# Minibinder design against a Bacteroidota acyltransferase

The target was an acyltransferase from Bacteroidota, possibly a single domain of it.

Target sequence: MFIPFHAVRNFFIRQTVKSVGKNTSFLMGVEFRHGENITIGNNCVINKKVLLDGRGGKLTIGNNVDIAQETNIWTLEHDVNSDYHSDAGGDVTVEDYVWLASRVTVLPGVRIGRGAVVASNSVVTKDVPPMAIVAGIPAKIIGERKSGLKYNLKHAPWFQ

Starting binder sequence: MSREIRRFFRRMARARSSREEAETIRSFVRSSNSDDDFDELWDFLRRAAKDDGYSEEEKAAVAAVLLLLLEFRAELRQ

Co-folded model of the target and the binder:
């Protein structure tokens, strides 16, 4: 019997997170931590080995969000100043049309504004304004995105 | 929903191949000591296969899982 692996996997992901919108796809190795705090909108592409963490707060991902491979989004960390290495949490919001490139790290408590672009290998420690292009460790504004945002992201291929 | 079924969902979501999916289904069938967990999962998936809130590809995928559940349950009776 041929098993439509991608569709089976996507169906069961929808059973493990709080909500997932229409036409959103997940590639191989995507990891959810405490999926009950994670909501994902429509027309998103969540690429290979992305980590989505809802342990320390709500993770809200909007519509038409493109998250490239090996990007990690954290809602939980440790307080560097705690005498007891205590947890510190914060909600993360990734607004519509955001493009997170490969191997980005997003720290707890960050809002990434509509249409923003985060370059590969960046560490986002603070809010990113809408339509900003940011890069680096820590990420800094390096430009402004000029797109009219008139697209809907395509699904990942069936067998990926 | 039972803890066994929630564990099954998580394992299916993390599977890395069709072979891992099949083995996860087989393991669920073998570890269900009572018909209650099997029947609950079966009823959930049957309803999902007809739910237009899912894509046609997802509904076909659920149908494939239902067929494997039956196949592996029949194997257990040998």
């Amino acid at each position: 019997m041929f098993i439509p692996f991608h569709a089976v996997r996507n169906f069961f992901i929808r059973q493990t997170v709080k909500s997932v919108g229409k036409n959103t796809s997940f590639l191989m190795g995507v990891e959810f931590r405490h999926g009950e705090n994670i909501t994902i909108g429509n027309n998103c592409v969540i690429n290979k080995k992305v980590l989505l963490d809802g342990r320390g707060g709500k993770l809200t991902i909007g519509n038409n969000v493109d998250i490239a491979q090996e990007t990690n989004i954290w809602t939980l960390e440790h307080d560097v100043n705690s005498d007891y290495h205590s947890d510190a949490g914060g909600d993360v919001t990734v607004e519509d049309y955001v493009w997170l490139a490969s191997r980005v790290t997003v720290l707890p408590g960050v809002r990434i504004g509509r249409g923003a672009v985060v370059a590969s290998n960046s560490v986002v420690t603070k809010d990113v304004p809408p339509m900003a292009i940011v890069a680096g460790i820590p990420a800094k504004i390096i430009g402004e995105r000029k797109s009219g945002l008139k697209y809907n992201l395509k699904h990942a291929p069936w067998f990926q | 929903m039972s803890r066994e079924i929630r564990r099954f969902f998580r394992r299916m979501a993390r599977a890395r191949s069709s072979r891992e999916e099949a083995e996860t289904i087989r393991s669920f069938v073998r570890s269900s000591n009572s018909d209650d967990d099997f029947d609950e999962l079966w009823d959930f998936l049957r309803r999902a296969a007809k739910d237009d809130g899912y894509s046609e590809e997802e509904k076909a995928a659920v149908a494939a899982v239902l067929l494997l559940l039956l196949e592996f349950r029949a194997e257990l009776r040998q």

All structures and outcomes here were computed, and none was measured.

## Step 1: F9Y+L67Y

With F9Y+L67Y in the binder, predicted binding was essentially unchanged, and the starting design remained the baseline. On helix 1, Y9 packed against target F12 and Q15 as the phenylalanine had, suggesting room for an added hydroxyl. On helix 4, Y67 lost the leucine's contact with target M1, apparently at little cost.

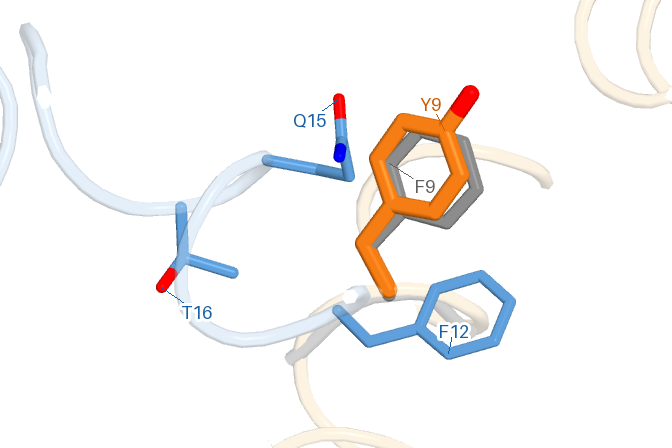
F9Y beside target F12, Q15 and T16, with the old side chain gray, the new one orange and target residues blue. Dashes in these pictures mark polar contacts in a single prediction; the text goes by what most predictions agree on, which may be fewer bonds.

## Step 2: A13M+F44Y

A13M+F44Y made predicted binding much weaker and was dropped. On helix 1, M13 kept the alanine's contacts with target F12 and I13 and reached T16 and F32. On helix 3, Y44 hydrogen-bonded to target Q15 but lost the phenylalanine's packing on F11. Elsewhere, binder R14 gained a salt bridge to target E31, and binder Y54 a hydrogen bond to Q15. Crowding at 13 or poorer cover of F11 may have outweighed these additions.

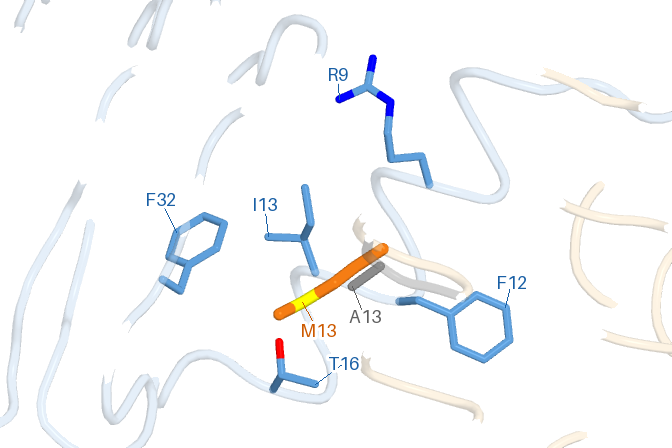
A13M with target R9, F12, I13, T16 and F32.

## Step 3: S17Y+E57P

The predicted effect of S17Y+E57P was strongly negative, so the baseline stood. Binder S17, in a loop, had only grazed target F5, while E57 on helix 4 had brushed A7 and W158. The variant could not be placed reliably on the target. Such light contacts do not explain the loss, though a bulky ring in the loop or a proline in the helix could have altered the binder's shape.

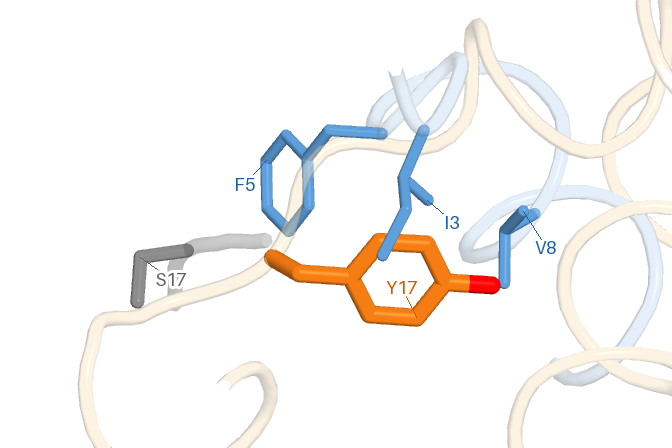
S17Y, laid onto the earlier design's pose, with target I3, F5 and V8.

## Step 4: A22Y+Y54S

Predicted affinity was lower with A22Y+Y54S, and neither swap was kept. On helix 2, where alanine had hardly reached target I3, Y22 packed against it and hydrogen-bonded to the backbone of M1. In the loop before helix 4, however, S54 had no lasting contact to replace the tyrosine's packing on target F11. Uncovering that hydrophobic ring plausibly cost more than the new contacts supplied.

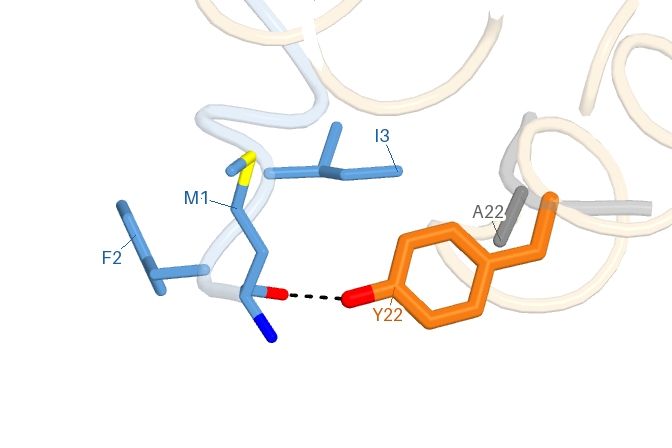
A22Y next to target M1, F2 and I3.

## Step 5: F9W+Y54V

The modelled interface deteriorated sharply with F9W+Y54V, which was discarded. Binder F9 had lain against target F12 and Q15, and Y54 against F11, but the variant had no dependable binding pose. Tryptophan may have been too large for the first site, or valine too short for the second; the pairing left this unresolved.

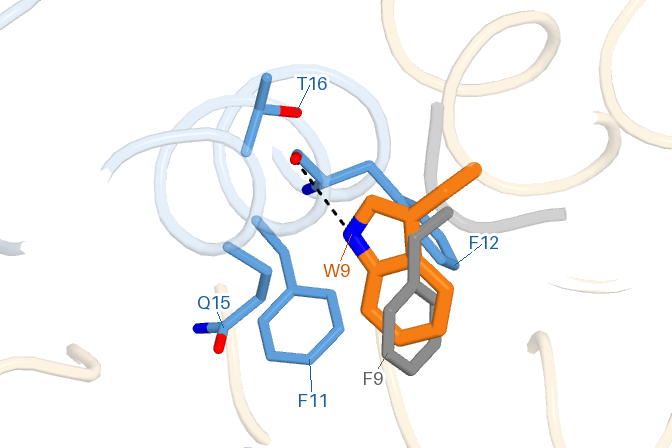
F9W with target F11, F12, Q15 and T16.

## Step 6: F9Y+E58Y

F9Y+E58Y was predicted to weaken binding and was not adopted. Y9 again preserved the contacts with target F12 and Q15. On helix 4, E58 had formed a salt bridge with target R14, whereas Y58 hydrogen-bonded to that arginine and packed against it, A7, N10 and F11. Since F9Y had appeared harmless in step 1, E58Y was the likelier cause, suggesting that the charge pair was worth more than broader neutral packing.

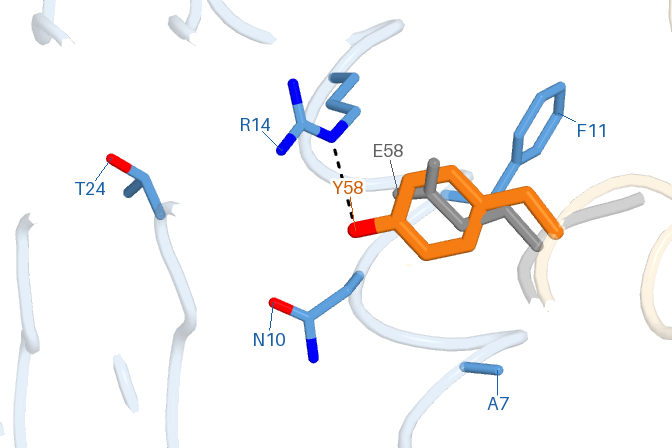
E58Y among target A7, N10, F11, R14 and T24.

## Step 7: R16I+A61Q

Predicted affinity was far lower for R16I+A61Q, leaving the baseline in place. Binder loop residue R16 had only skimmed target F5 and M28, while A61 on helix 4 had packed against A7 and V8. No convincing complex emerged for the variant. An alanine in direct contact often marks a tight space that glutamine could overfill, although the loop swap may also have contributed.

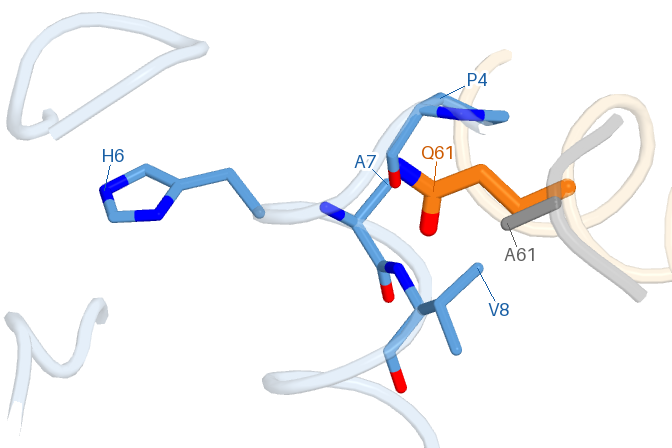
A61Q, laid onto the earlier design's pose, with target P4, H6, A7 and V8.

## Step 8: E21Q+A61G

With E21Q+A61G, predicted binding was stronger, and this design became the baseline. On helix 2, Q21 retained the glutamate's packing on target F5 and V8, added I3 and hydrogen-bonded to the F5 backbone. A neutral amide can donate a hydrogen bond and is easier to bury than a carboxylate, which may suit this hydrophobic patch.

G61 gave up the alanine's packing and only brushed target P4 and V8, yet binder Y54 gained packing on target R14, and E58 on F11. Removing the methyl group may have let helix 4 settle closer, but neither swap was tested alone.

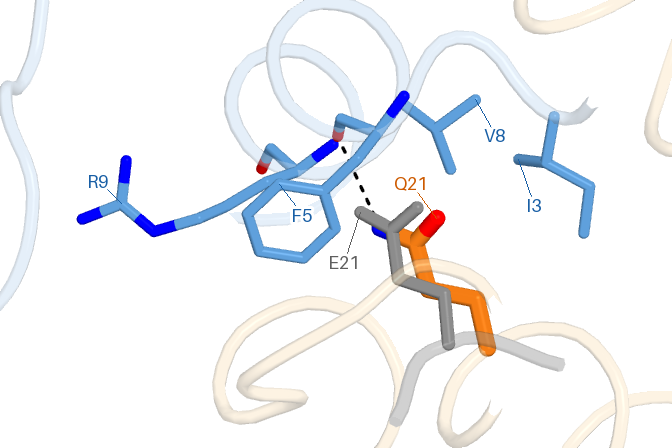
E21Q with target I3, F5, V8 and R9.

## Step 9: S17G+L67A

The predicted effect of S17G+L67A was neutral, and the swaps were not carried forward. G17 grazed target F5 as serine had, and A67 still packed on target M1. Binder E57 lost the contact with target W158 that it had in the baseline. Together with step 1, this suggested that side-chain size mattered little at 67.

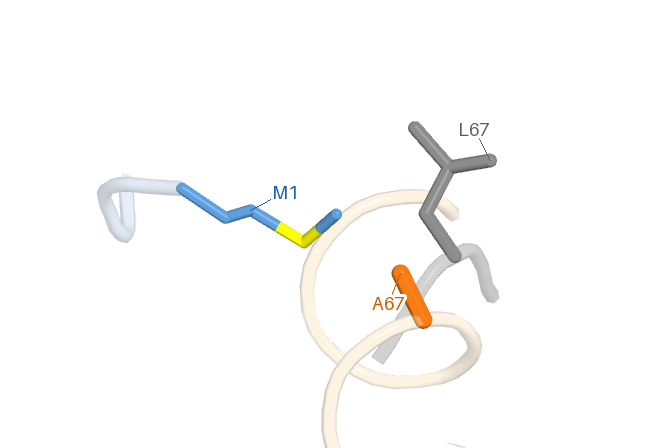
L67A beside target M1.

## Step 10: F44Y+Y54D

The modelled interface deteriorated with F44Y+Y54D, so the baseline was retained. As in step 2, Y44 exchanged packing on target F11 for a hydrogen bond to Q15. Binder Y54 had packed on target F11 and R14 and, in this baseline, hydrogen-bonded to Q15; D54 merely skimmed F11 and formed no salt bridge with the arginine. Both swaps drew aromatic surface away from F11, a plausible reason for the decline.

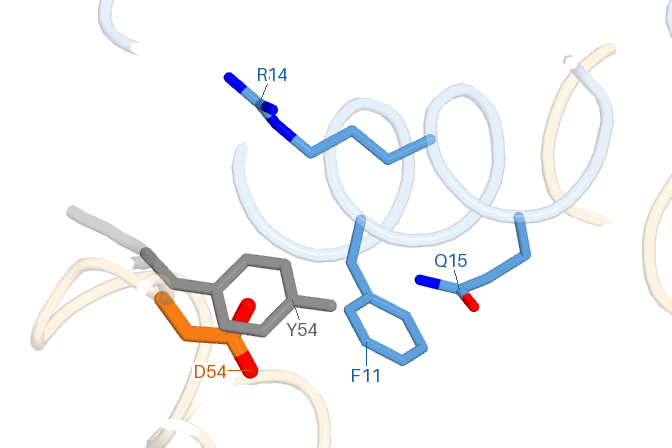
Y54D with target F11, R14 and Q15.

## Step 11: L45F+G61R

L45F+G61R was predicted to weaken binding severely and was set aside. On helix 3, L45 had packed against target F11 and F12, while G61 had lightly touched P4 and V8. The variant found no trustworthy pose. As with glutamine in step 7, a long side chain at 61 may have held the helix off the target, though the larger ring at 45 could also have clashed.

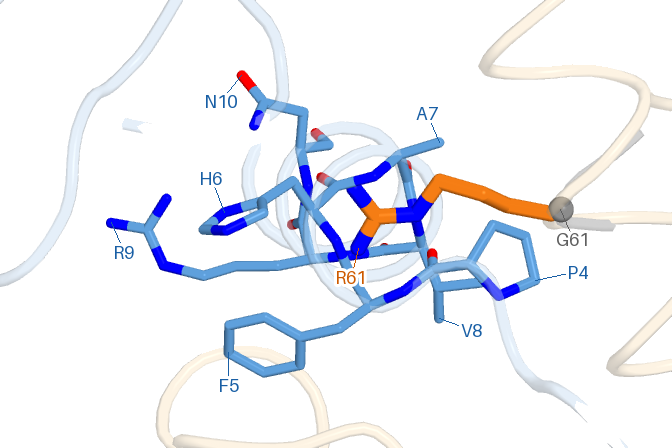
G61R, laid onto the earlier design's pose, with target P4, F5, H6, A7, V8, R9 and N10.

## Step 12: L45H+A64F

Predicted binding was much weaker with L45H+A64F, and the baseline did not change. H45 still contacted target F11 and F12, but put a polar ring where leucine had offered pure hydrocarbon. On helix 4, F64 packed on target M1 and P4, where alanine had only brushed F2 and P4. Binder S18 traded its packing on target I3 for a backbone hydrogen bond, and E58 and L67 lost their packing on F11 and M1, respectively. Either buried polarity or displacement by the large ring could have been responsible.

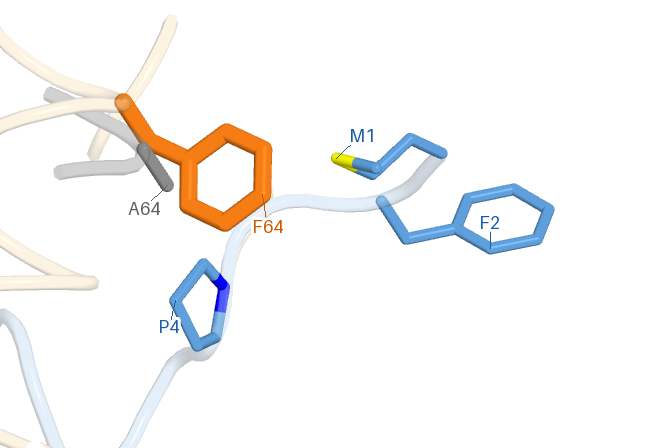
A64F near target M1, F2 and P4.

## Step 13: F9A+L45Q

F9A+L45Q had a large negative predicted effect and was rejected. A9 kept contact with target F12 but no longer reached Q15. Q45 lost the leucine's packing on target F11 and scarcely met F12. Both swaps stripped hydrophobic bulk from around the target's adjacent phenylalanines, which probably left those rings poorly buried.

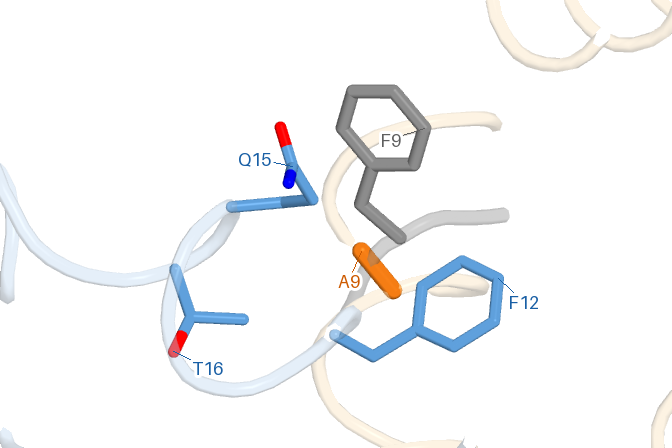
F9A with target F12, Q15 and T16.

## Step 14: G53Q+A64V

The modelled interface improved with G53Q+A64V, and both swaps entered the baseline. Loop residue Q53 only grazed target K22, as glycine had. V64 turned the alanine's faint contact with target F2 and P4 into packing on I3 and P4. The contacts pointed to valine as the likelier contributor, although it was not isolated. A compact hydrophobic group may have filled this space without the disturbance seen in the F64 variant.

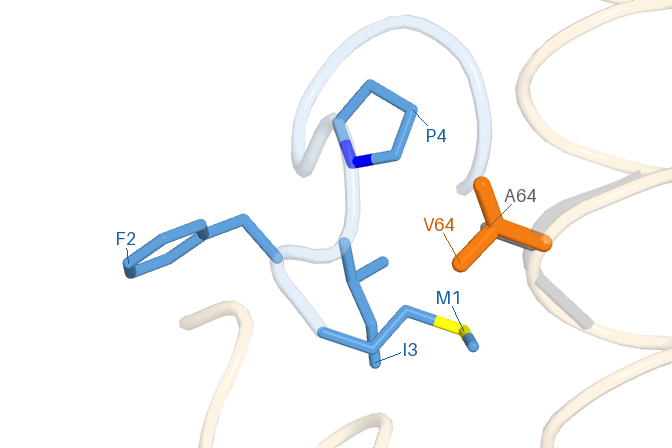
A64V against target M1, F2, I3 and P4.

## Step 15: V62I+V65I

Predicted affinity was lower after V62I+V65I, and both helix 4 valines stayed. I62 still packed on target F11, but I65 retained only V8 and lost F12. Binder E58 also lost its packing on F11. Larger side chains thus made fewer contacts, suggesting that this face was already closely fitted and that added carbon shifted it.

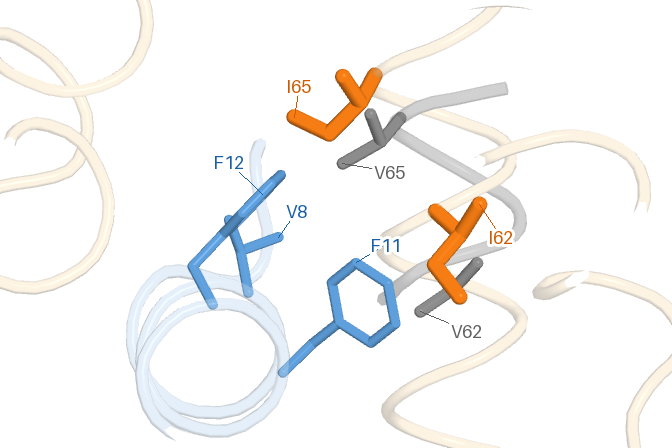
V62I and V65I facing target V8, F11 and F12.

## Step 16: F44H+E57K

F44H+E57K gave weaker predicted binding and was not kept. In this baseline F44 packed only on target Q15, and H44 replaced that packing with a hydrogen bond. K57 only brushed target A7 and W158, whereas glutamate had packed on W158. As with tyrosine, hydrogen bonding from 44 brought no evident benefit, but the charge reversal at 57 may have shared the blame.

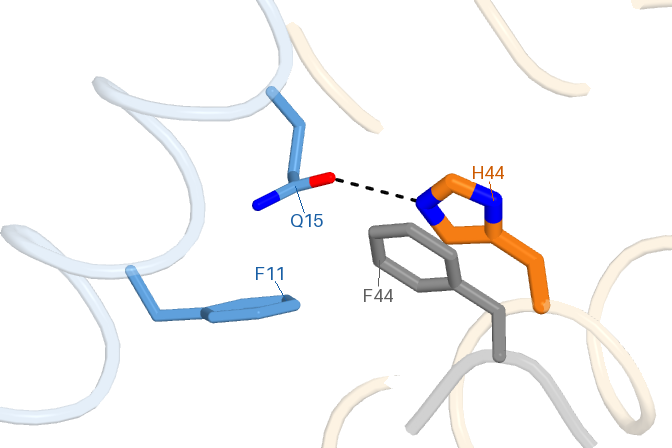
F44H with target F11 and Q15.

## Step 17: A13L+F44A

The modelled interface deteriorated greatly with A13L+F44A, and the baseline held. L13 kept target I13 and reached T16 and F32, much as methionine had, but lost F12. A44 no longer made any consistent target contact, and binder E58 moved its packing from target F11 to N10. A larger residue at 13 may have pushed helix 1 out of position, although both steps that enlarged it also replaced F44.

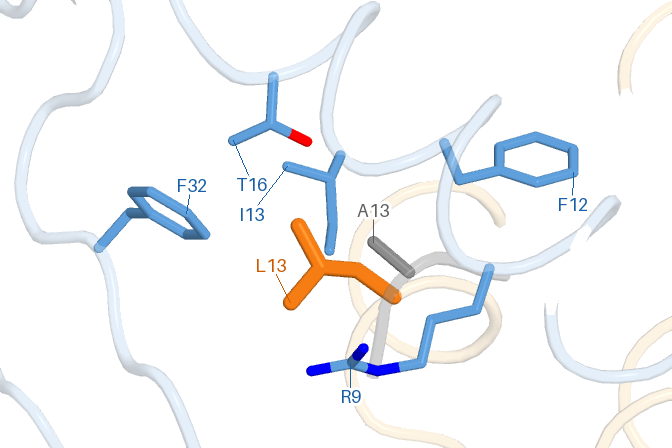
A13L with target R9, F12, I13, T16 and F32.

## Step 18: W42V+L76A

Predicted binding was about the same with W42V+L76A, so the baseline was left as it was. Neither position 42 on helix 3 nor 76 on helix 4 made a persistent target contact before or after the swaps, consistent with both lying outside the interface.

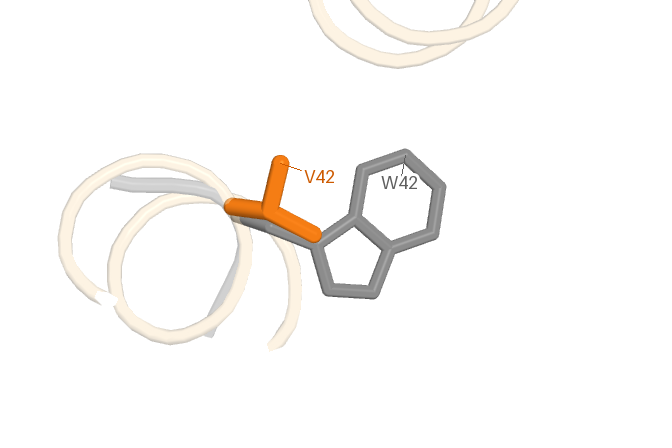
W42V, with no target residue close enough to be drawn.

## Best design and what the predictions favor

The best design came from step 14 and carried E21Q+G53Q+A61G+A64V. Its predicted binding was much stronger than that of the starting design, and its interface was modelled with confidence.

Best sequence: MSREIRRFFRRMARARSSREQAETIRSFVRSSNSDDDFDELWDFLRRAAKDDQYSEEEKAGVAVVLLLLLEFRAELRQ

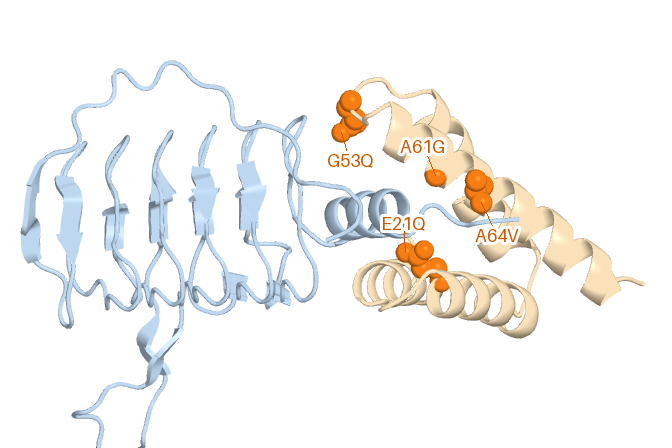
The whole final complex, with the target pale blue, the binder pale orange and side chains that differ from the start as orange spheres.

The predictions favored close hydrophobic packing around the target's N-terminal segment and the helix bearing V8, F11 and F12. Binder F8, F9, M12, A13, L45 and V65 enclosed target F12, while L45, A48, Y54, E58 and V62 covered F11. The preferred side chains were phenylalanine or tyrosine at 9, phenylalanine at 44 against target Q15, leucine at 45, tyrosine at 54 and valines at 62 and 65.

Near target I3, P4 and F5, binder S18 and L68 supplied packing, and the predictions favored a compact hydrophobic residue at 64 and glutamine at 21 paired with glycine at 61. Polar contacts appeared most useful in specific places: Q21 at the target's F5 backbone, and an acidic residue at 58 opposite target R14. Binder positions 42, 67 and 76 seemed tolerant.

Because swaps came in pairs, these preferences remain inferences. The predictions argued against bulk at 13 and 61, a large ring at 64, polar residues at 45 and loss of the aromatic ring at 54. Additional contacts or hydrogen bonds tended not to pay when they came with poorer packing on target F11 and F12.